Researcher: The target is single-stranded DNA-binding protein from Prevotella intermedia.

Target sequence: MLNAEIIGNLGCDAETRVNNGEKFYTFRVASSYKYVNKKTGEIVTETTWVSIVSRFLSEGILQYLKKGTKVFIRGRLEVKPYYGKDGKEHIGVNITANEVELCGGKSEDQNTETTESTNTNNNKIEDSDEPF

Starting binder: PEELSVLMNQEDLERFRVRDADGEVREFRGQDALNAYLREEYGVSVQVYPGEDYPEAYAFVGDEVVILNAVPDPDDPRYLSFSVPAERLR

Folding the sequences together gives this model.
Amino acid sequence: MLNAEIIGNLGCDAETRVNNGEKFYTFRVASSYKYVNKKTGEIVTETTWVSIVSRFLSEGILQYLKKGTKVFIRGRLEVKPYYGKDGKEHIGVNITANEVELCGGKSEDQNTETTESTNTNNNKIEDSDEPF
Amino acid sequence: PEELSVLMNQEDLERFRVRDADGEVREFRGQDALNAYLREEYGVSVQVYPGEDYPEAYAFVGDEVVILNAVPDPDDPRYLSFSVPAERLR
């Protein structure tokens, strides 16, 4: 069994789908990681898109699963290639979720604005030999 | 672990095939007919939705739902293949 925990933001509103009369829910989450390029001093942001499927969501959570909402996801991870209409191989990062939690706050402004405005007071800035 | 291939025609989204582990291929029109067969023979079902760039597909295996990845069928590239983890019922 391979499990993962991620925090990220929905790329679009969650879809409610039906199988054999029972609902299930699908959405995609962008999980980002920032580090400092040691050669250039530039902050680099790497984003992983993760596809989420869940059979169980409360109405209280579902109504908030809109584009930009920040969530915590835990579940079973599968990493497999897939091929799209472009004929190219892509890396599929898929989670069958057993936990979905709202992290509060809309995320459209997880941008450089928050990083830049508070950056001078932040502990992720280059006072060490990061990145990871 | 036994796997079967569910195939969907990229130009006719109602046209499906199932290739079993022995290589036998069966054709179905519509997801209802496909899933009637899959449920009877394997105890599973599949839901496929058109996506903008990629079809979105899911398998229901027991109490779990899993995301299926689309790959071109090597025998007929007009079809996309989804590998379903399933064991044949008797």
């Amino acid at each position: 069994m391979l499990n993962a925990e991620i925090i990220g933001n929905l790329g679009c509103d969650a879809e409610t789908r039906v199988n054999n009369g029972e609902k299930f829910y699908t959405f995609r989450v962008a999980s980002s990681y920032k580090y400092v390029n040691k050669k250039t001093g530039e902050i680099v942001t790497e984003t992983t898109w993760v596809s989420i499927v869940s059979r169980f969501l409360s109405e209280g959570i579902l109504q908030y699963l809109k584009k930009g909402t920040k969530v915590f996801i835990r579940g079973r991870l599968e990493v497999k290639p897939y091929y799209g209409k472009d004929g190219k191989e892509h890396i599929g990062v898929n989670i069958t979720a057993n936990e979905v939690e709202l992290c509060g706050g809309k995320s459209e402004d997880q941008n450089t604005e928050t990083t830049e405005s508070t950056n001078t007071n932040n502990n992720k800035i280059e006072d060490s030999d990061e990145p990871f | 672990p036994e796997e079967l291939s569910v195939l969907m025609n990229q130009e006719d989204l109602e046209r499906f095939r199932v290739r079993d582990a022995d290589g036998e291929v069966r054709e179905f029109r519509g997801q209802d007919a496909l899933n009637a067969y899959l449920r009877e023979e394997y105890g599973v079902s599949v839901q496929v939705y058109p996506g903008e760039d990629y079809p979105e597909a899911y398998a229901f295996v027991g109490d779990e739902v899993v995301i299926l990845n689309a790959v071109p069928d090597p025998d007929d590239p007009r079809y996309l293949s989804f590998s379903v983890p399933a064991e044949r019922l008797r």

Modeller: All structures and effects on binding here are computed predictions, not measurements.

Researcher: What do the binder edits E52S and A70V do?

Modeller: They are predicted to be harmful, so the starting design remains the reference. Both sit in loops. Position 52 only grazes target Lys85 either way, but Val70 loses alanine's backbone hydrogen bond with target Tyr83, and binder Asp53 loses its own with Lys85. Branched valine may fit this backbone pairing poorly, though neither edit is isolated.

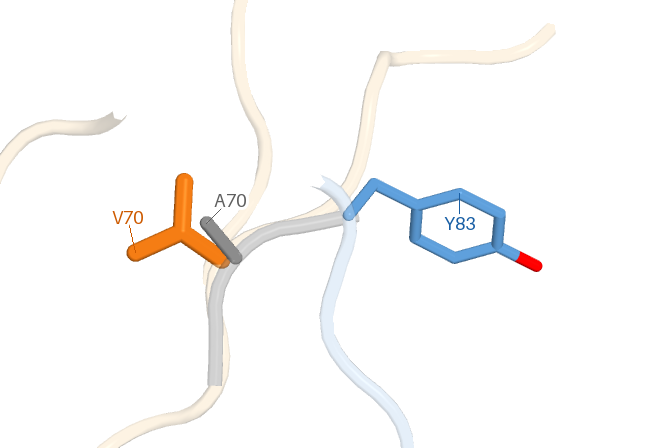
A70V near target Tyr83, with the old side chain gray, the new one orange and target residues blue. The close-ups each come from a single predicted structure, whose polar contacts are dashed; the discussion ignores those that don't recur across predictions.

Researcher: And D63I with I67L?

Modeller: The modelled interaction gets much weaker. Loop position 63 keeps its backbone bond to target Arg55. On the following strand, Ile67 lies against target Ser51, Ile52, Val53 and Asn94, whereas leucine reaches only Asn94, suggesting that shape matters as well as hydrophobicity. The binder's hydrogen bonds to target Asn19 also disappear.

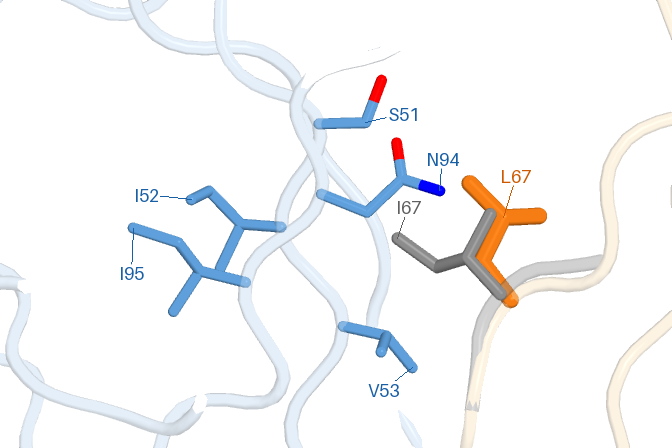
I67L with target Ser51, Ile52, Val53 and Asn94.

Researcher: What about Y54E?

Modeller: It is predicted to be harmless, with no gain, so the reference stays. In this loop, glutamate still touches target Tyr82 but loses Gly84. The ring appears dispensable.

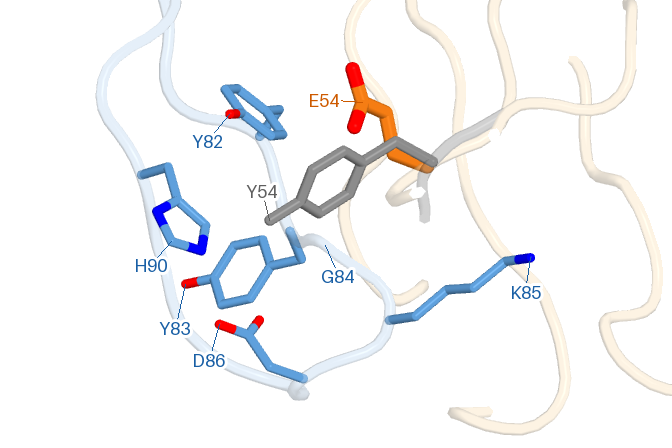
Y54E near target Tyr82 and Gly84.

Researcher: How do D53R and F60L fare?

Modeller: The modelled interaction weakens. Arg53 keeps the backbone bond with target Lys85 and reaches the target's terminal Phe132. Leu60, on a strand, still touches target Asn19 and Phe24, but the binder loses hydrogen bonds from Ser45 to Asn19 and from Asp63 to target Arg55. Either edit could be responsible.

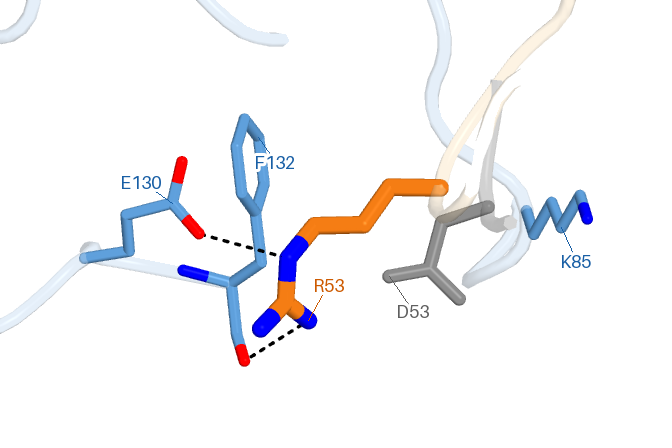
D53R with target Lys85, Glu130 and Phe132.

Researcher: Suppose the candidate has Y49L and F60D.

Modeller: That is predicted to be harmful. Both strand positions lose contact with target Phe24. Leu49 still touches target Arg17, and Asp60 forms a salt bridge with target Arg55, which apparently cannot make up for the lost aromatic packing.

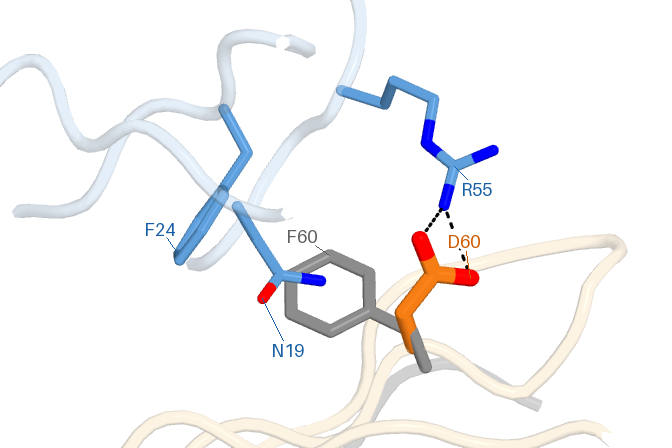
F60D with target Asn19, Phe24 and Arg55.

Researcher: What happens with E56K, Y58H and E64S?

Modeller: The modelled interaction gets far weaker, and the binder cannot be placed reliably, so its new contacts are unknown. In the reference, Glu56 and Glu64 pair with target Arg17 and Arg76, while Tyr58 covers target Phe24, Thr26 and Val53. Removing those acids and shrinking the ring could all contribute.

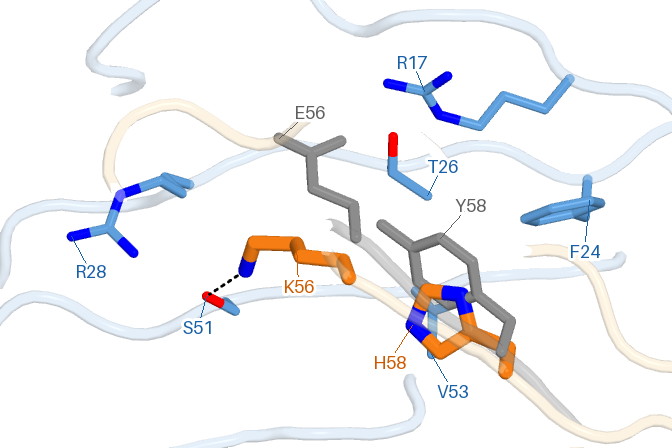
Y58H and E56K near target Arg17, Phe24, Thr26 and Val53.

Researcher: And P55Y?

Modeller: It is predicted to be helpful and becomes the reference. This strand proline has no consistent target contact, whereas tyrosine rests against target Lys85, and binder Gly51 gains a backbone bond to that lysine. A ring suits lysine's long hydrocarbon stem, and removing proline may also relax the strand.

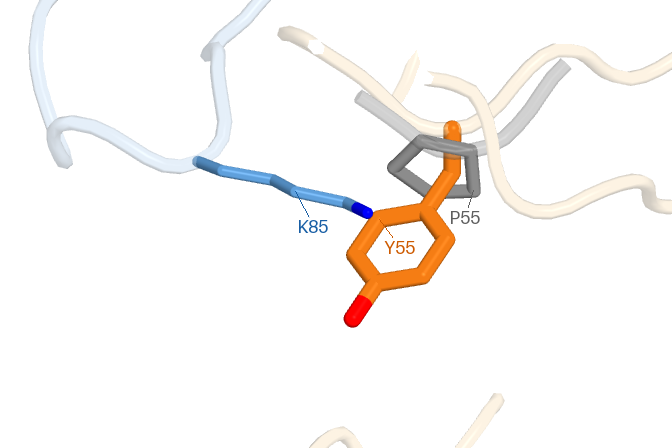
P55Y with target Lys85.

Researcher: What about adding Q47E and E64D?

Modeller: The modelled interaction gets stronger, and both strand edits carry forward. Glu47 keeps the hydrogen bond to target Asn19 and now touches target Phe24 too. The shorter Asp64 retains the salt bridge with target Arg76, while binder Val65 gains a backbone bond to it, perhaps reflecting a closer fit.

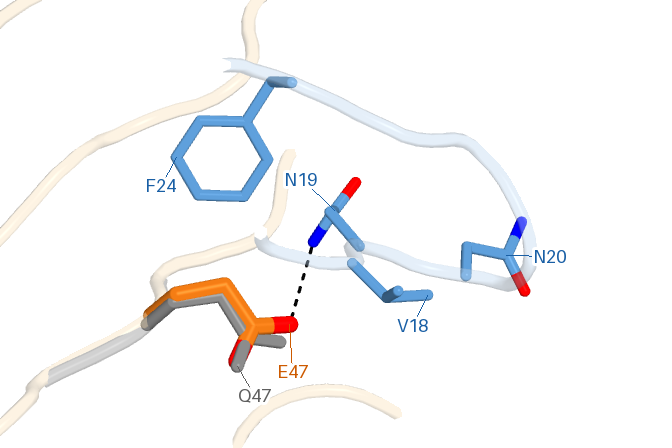
Q47E with target Asn19 and Phe24.

Researcher: How about P50D, Y58F and V66R?

Modeller: Together they are predicted to be helpful, giving a new reference. Strand positions 50 and 66 go from glancing contacts to salt bridges, Asp50 with target Lys85 and Arg66 with target Glu78, although Arg66 also approaches the like-charged target Arg76. Phe58 preserves tyrosine's packing. The new charge pairs are a plausible explanation.

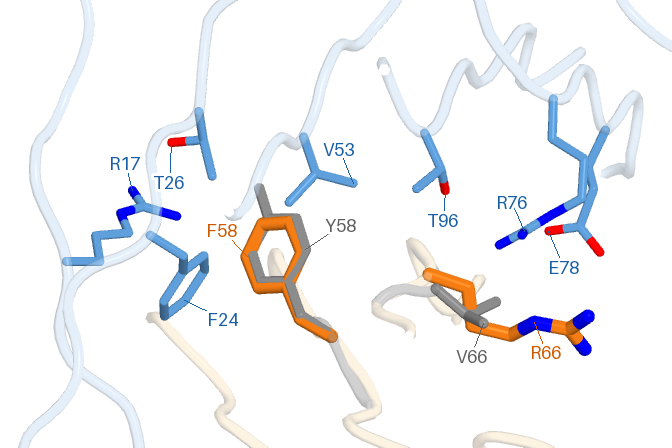
Y58F and V66R with target Phe24, Thr26, Val53, Arg76 and Glu78.

Researcher: What do D50S and F60A do?

Modeller: They make the modelled interaction much weaker. Ser50 trades the salt bridge with target Lys85 for a hydrogen bond. Ala60 loses target Phe24, as do binder Glu47 and Tyr49, suggesting that the ring supports its neighbours.

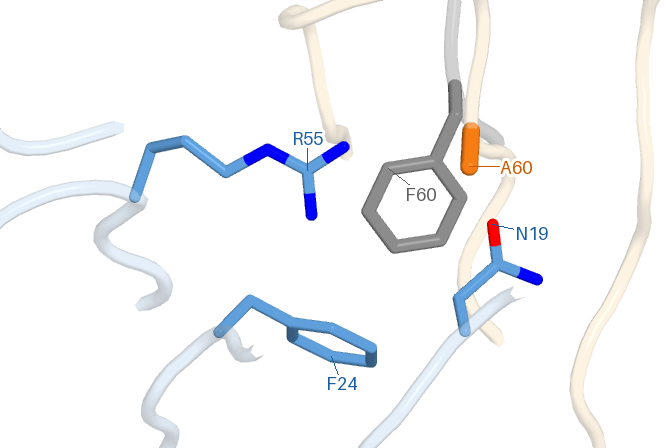
F60A near target Asn19, Phe24 and Arg55.

Researcher: And G51H?

Modeller: It is predicted to be harmful. The backbone bond to target Lys85 survives, so the contacts don't explain why. This loop may need glycine's flexibility.

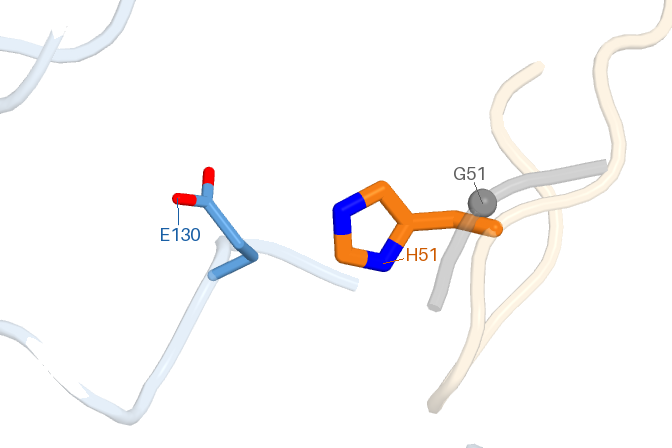
G51H near target Glu130.

Researcher: What about E47S with V65H?

Modeller: The modelled interaction weakens sharply. Ser47 still hydrogen-bonds to target Asn19 but loses its packing there and against target Phe24. On its strand, His65 touches more of the target than valine does, adding Ser54, yet binder Gly62 loses a backbone bond to target Arg55.

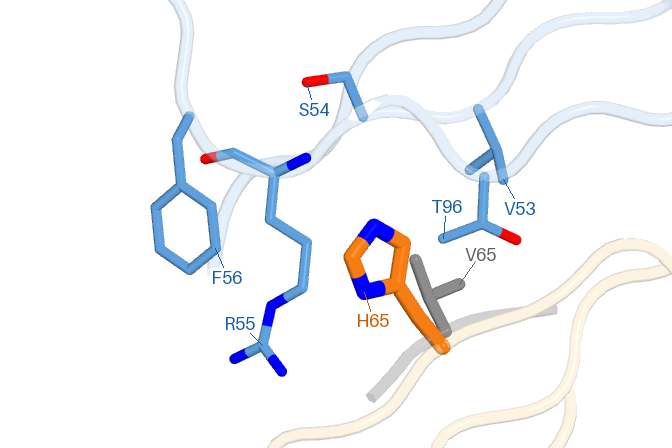
V65H with target Val53, Ser54, Arg55 and Thr96.

Researcher: And V65H alone?

Modeller: It is predicted to be harmful, though less so, implying that E47S adds to the pair's loss. Histidine keeps the backbone bonds to target Arg76 and Thr96, but binder Gly62 again loses its bond. Compact valine probably fits better against target Val53 and Arg55.

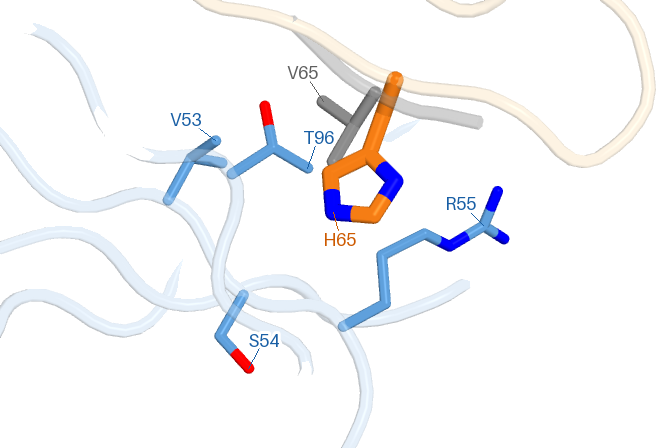
V65H with target Val53, Arg55 and Thr96.

Researcher: How does a candidate with N69Q and P72W do?

Modeller: Its modelled interaction is weaker. Loop residue Asn69 hydrogen-bonds to target Asn94 and the backbone of target Lys80 and Pro81. Glutamine, perhaps too long, loses these bonds. Trp72 keeps proline's contact with target Tyr83 and adds target Gly87, but its separate effect is unknown.

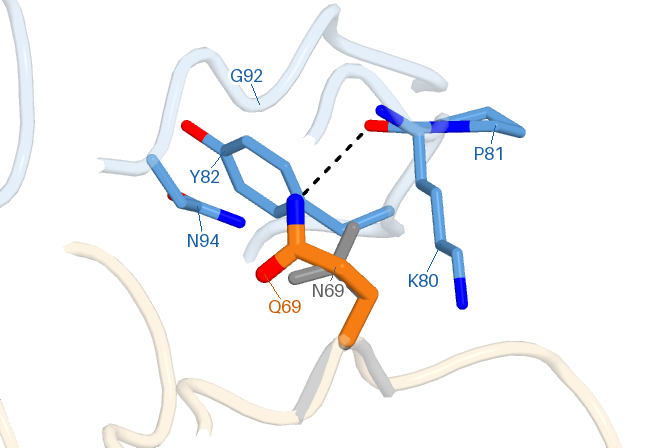
N69Q with target Lys80, Pro81, Tyr82 and Asn94.

Researcher: What about E52D, F60K and I67F?

Modeller: They are predicted to be very harmful. Asp52 still only brushes target Lys85, and Phe67 touches the same residues as isoleucine. Lys60 pairs with target Glu22, but loses target Phe24 and sits near the positive target Arg55. That exchange is a likely cause, though not isolated.

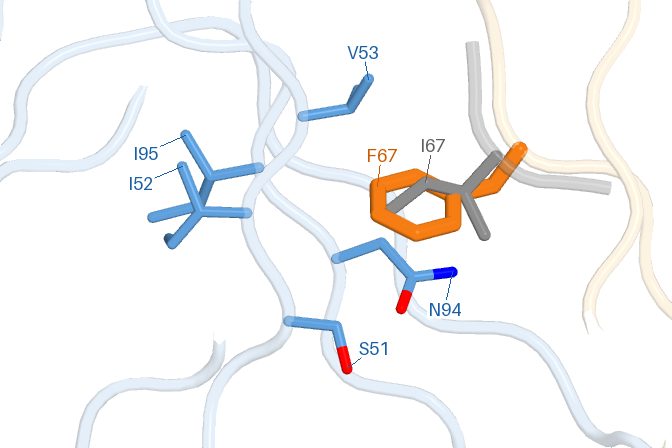
I67F with target Ser51, Ile52, Val53 and Asn94.

Researcher: And Y49F with E56D?

Modeller: The modelled interaction gets weaker. Phe49 retains contact with target Arg17 and Phe24, and Asp56 pairs with target Arg28 as well as Arg17. Binder Glu47 loses Phe24, but otherwise the contacts offer little explanation.

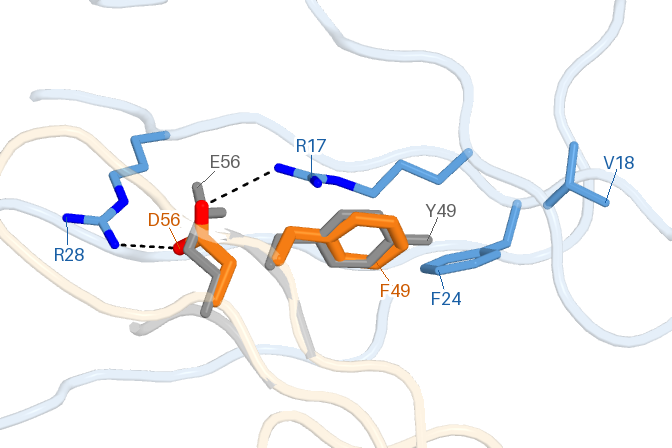
Y49F and E56D with target Arg17, Phe24 and Arg28.

Researcher: What does F60Y do?

Modeller: It is predicted to be strongly harmful. Tyrosine still touches target Asn19 and Phe24, but binder Glu47 and Tyr49 lose Phe24, and binder Gly62 loses its bond to target Arg55. The added hydroxyl seems to disturb a close fit.

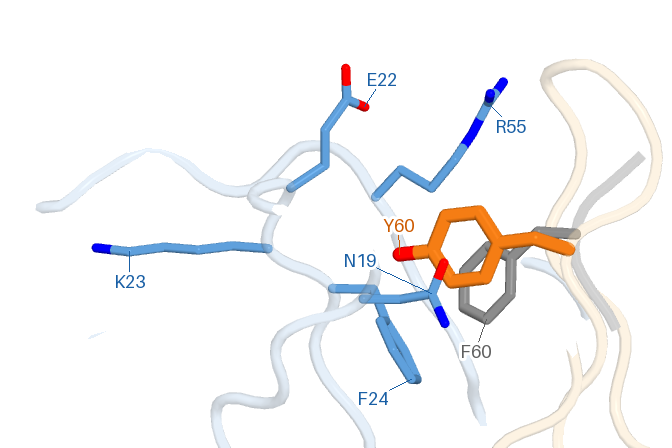
F60Y with target Asn19, Phe24 and Arg55.

Researcher: And F58Y?

Modeller: This reversal is predicted to be harmless, and the reference stays. Tyrosine keeps the packing and adds a hydrogen bond to target Arg17 without clear benefit. That suggests the earlier gain comes from P50D, V66R or both.

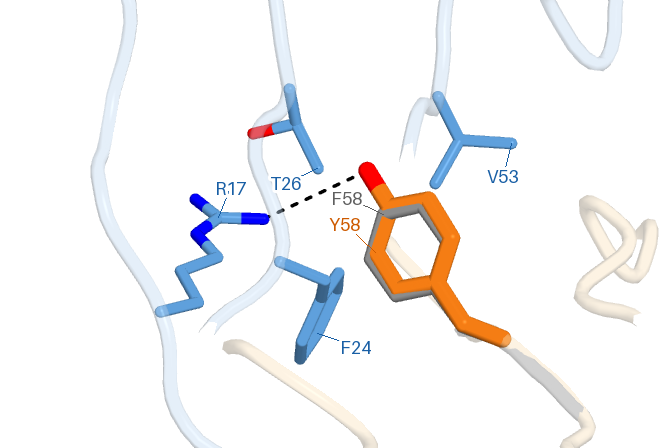
F58Y with target Arg17, Phe24, Thr26 and Val53.

Researcher: Which design is best overall?

Modeller: The one carrying Q47E, P50D, P55Y, Y58F, E64D and V66R. Its modelled interaction is far stronger than the starting design's, and its interface is confidently predicted.

Final binder: PEELSVLMNQEDLERFRVRDADGEVREFRGQDALNAYLREEYGVSVEVYDGEDYYEAFAFVGDDVRILNAVPDPDDPRYLSFSVPAERLR

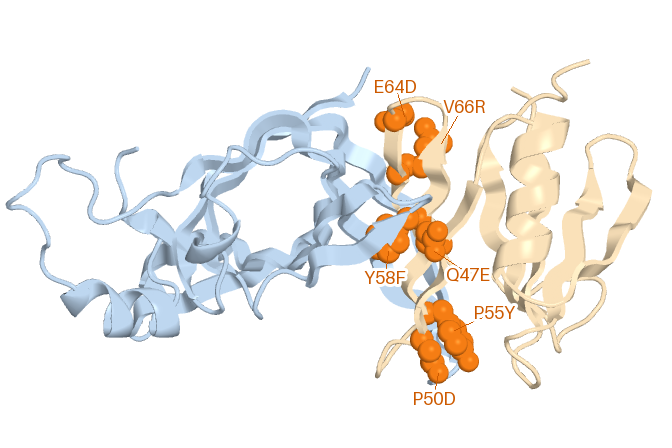
The final complex, with the target pale blue, the binder pale orange and side chains that differ from the start as orange spheres.

Researcher: What does this target want from a binder?

Modeller: The predictions favor aromatic binder residues around target Phe24: Tyr49, either phenylalanine or tyrosine at 58, and especially Phe60, with Glu47 alongside bonding to target Asn19. Binder Val65 and Ile67 suit the surface around target Val53, and Asn69 supplies hydrogen bonds beyond it.

Around that core, they favor complementary charges: binder Asp50, Glu56, Asp64 and Arg66 opposite target Lys85, Arg17, Arg76 and Glu78, respectively. Binder Tyr55 adds packing against Lys85, while position 54 tolerates losing its ring.

They argue against replacing binder Phe60, even with tyrosine, and against histidine at 51 or 65. Edits that cost backbone hydrogen bonds are also best avoided, and extra contacts alone do not ensure stronger predicted binding.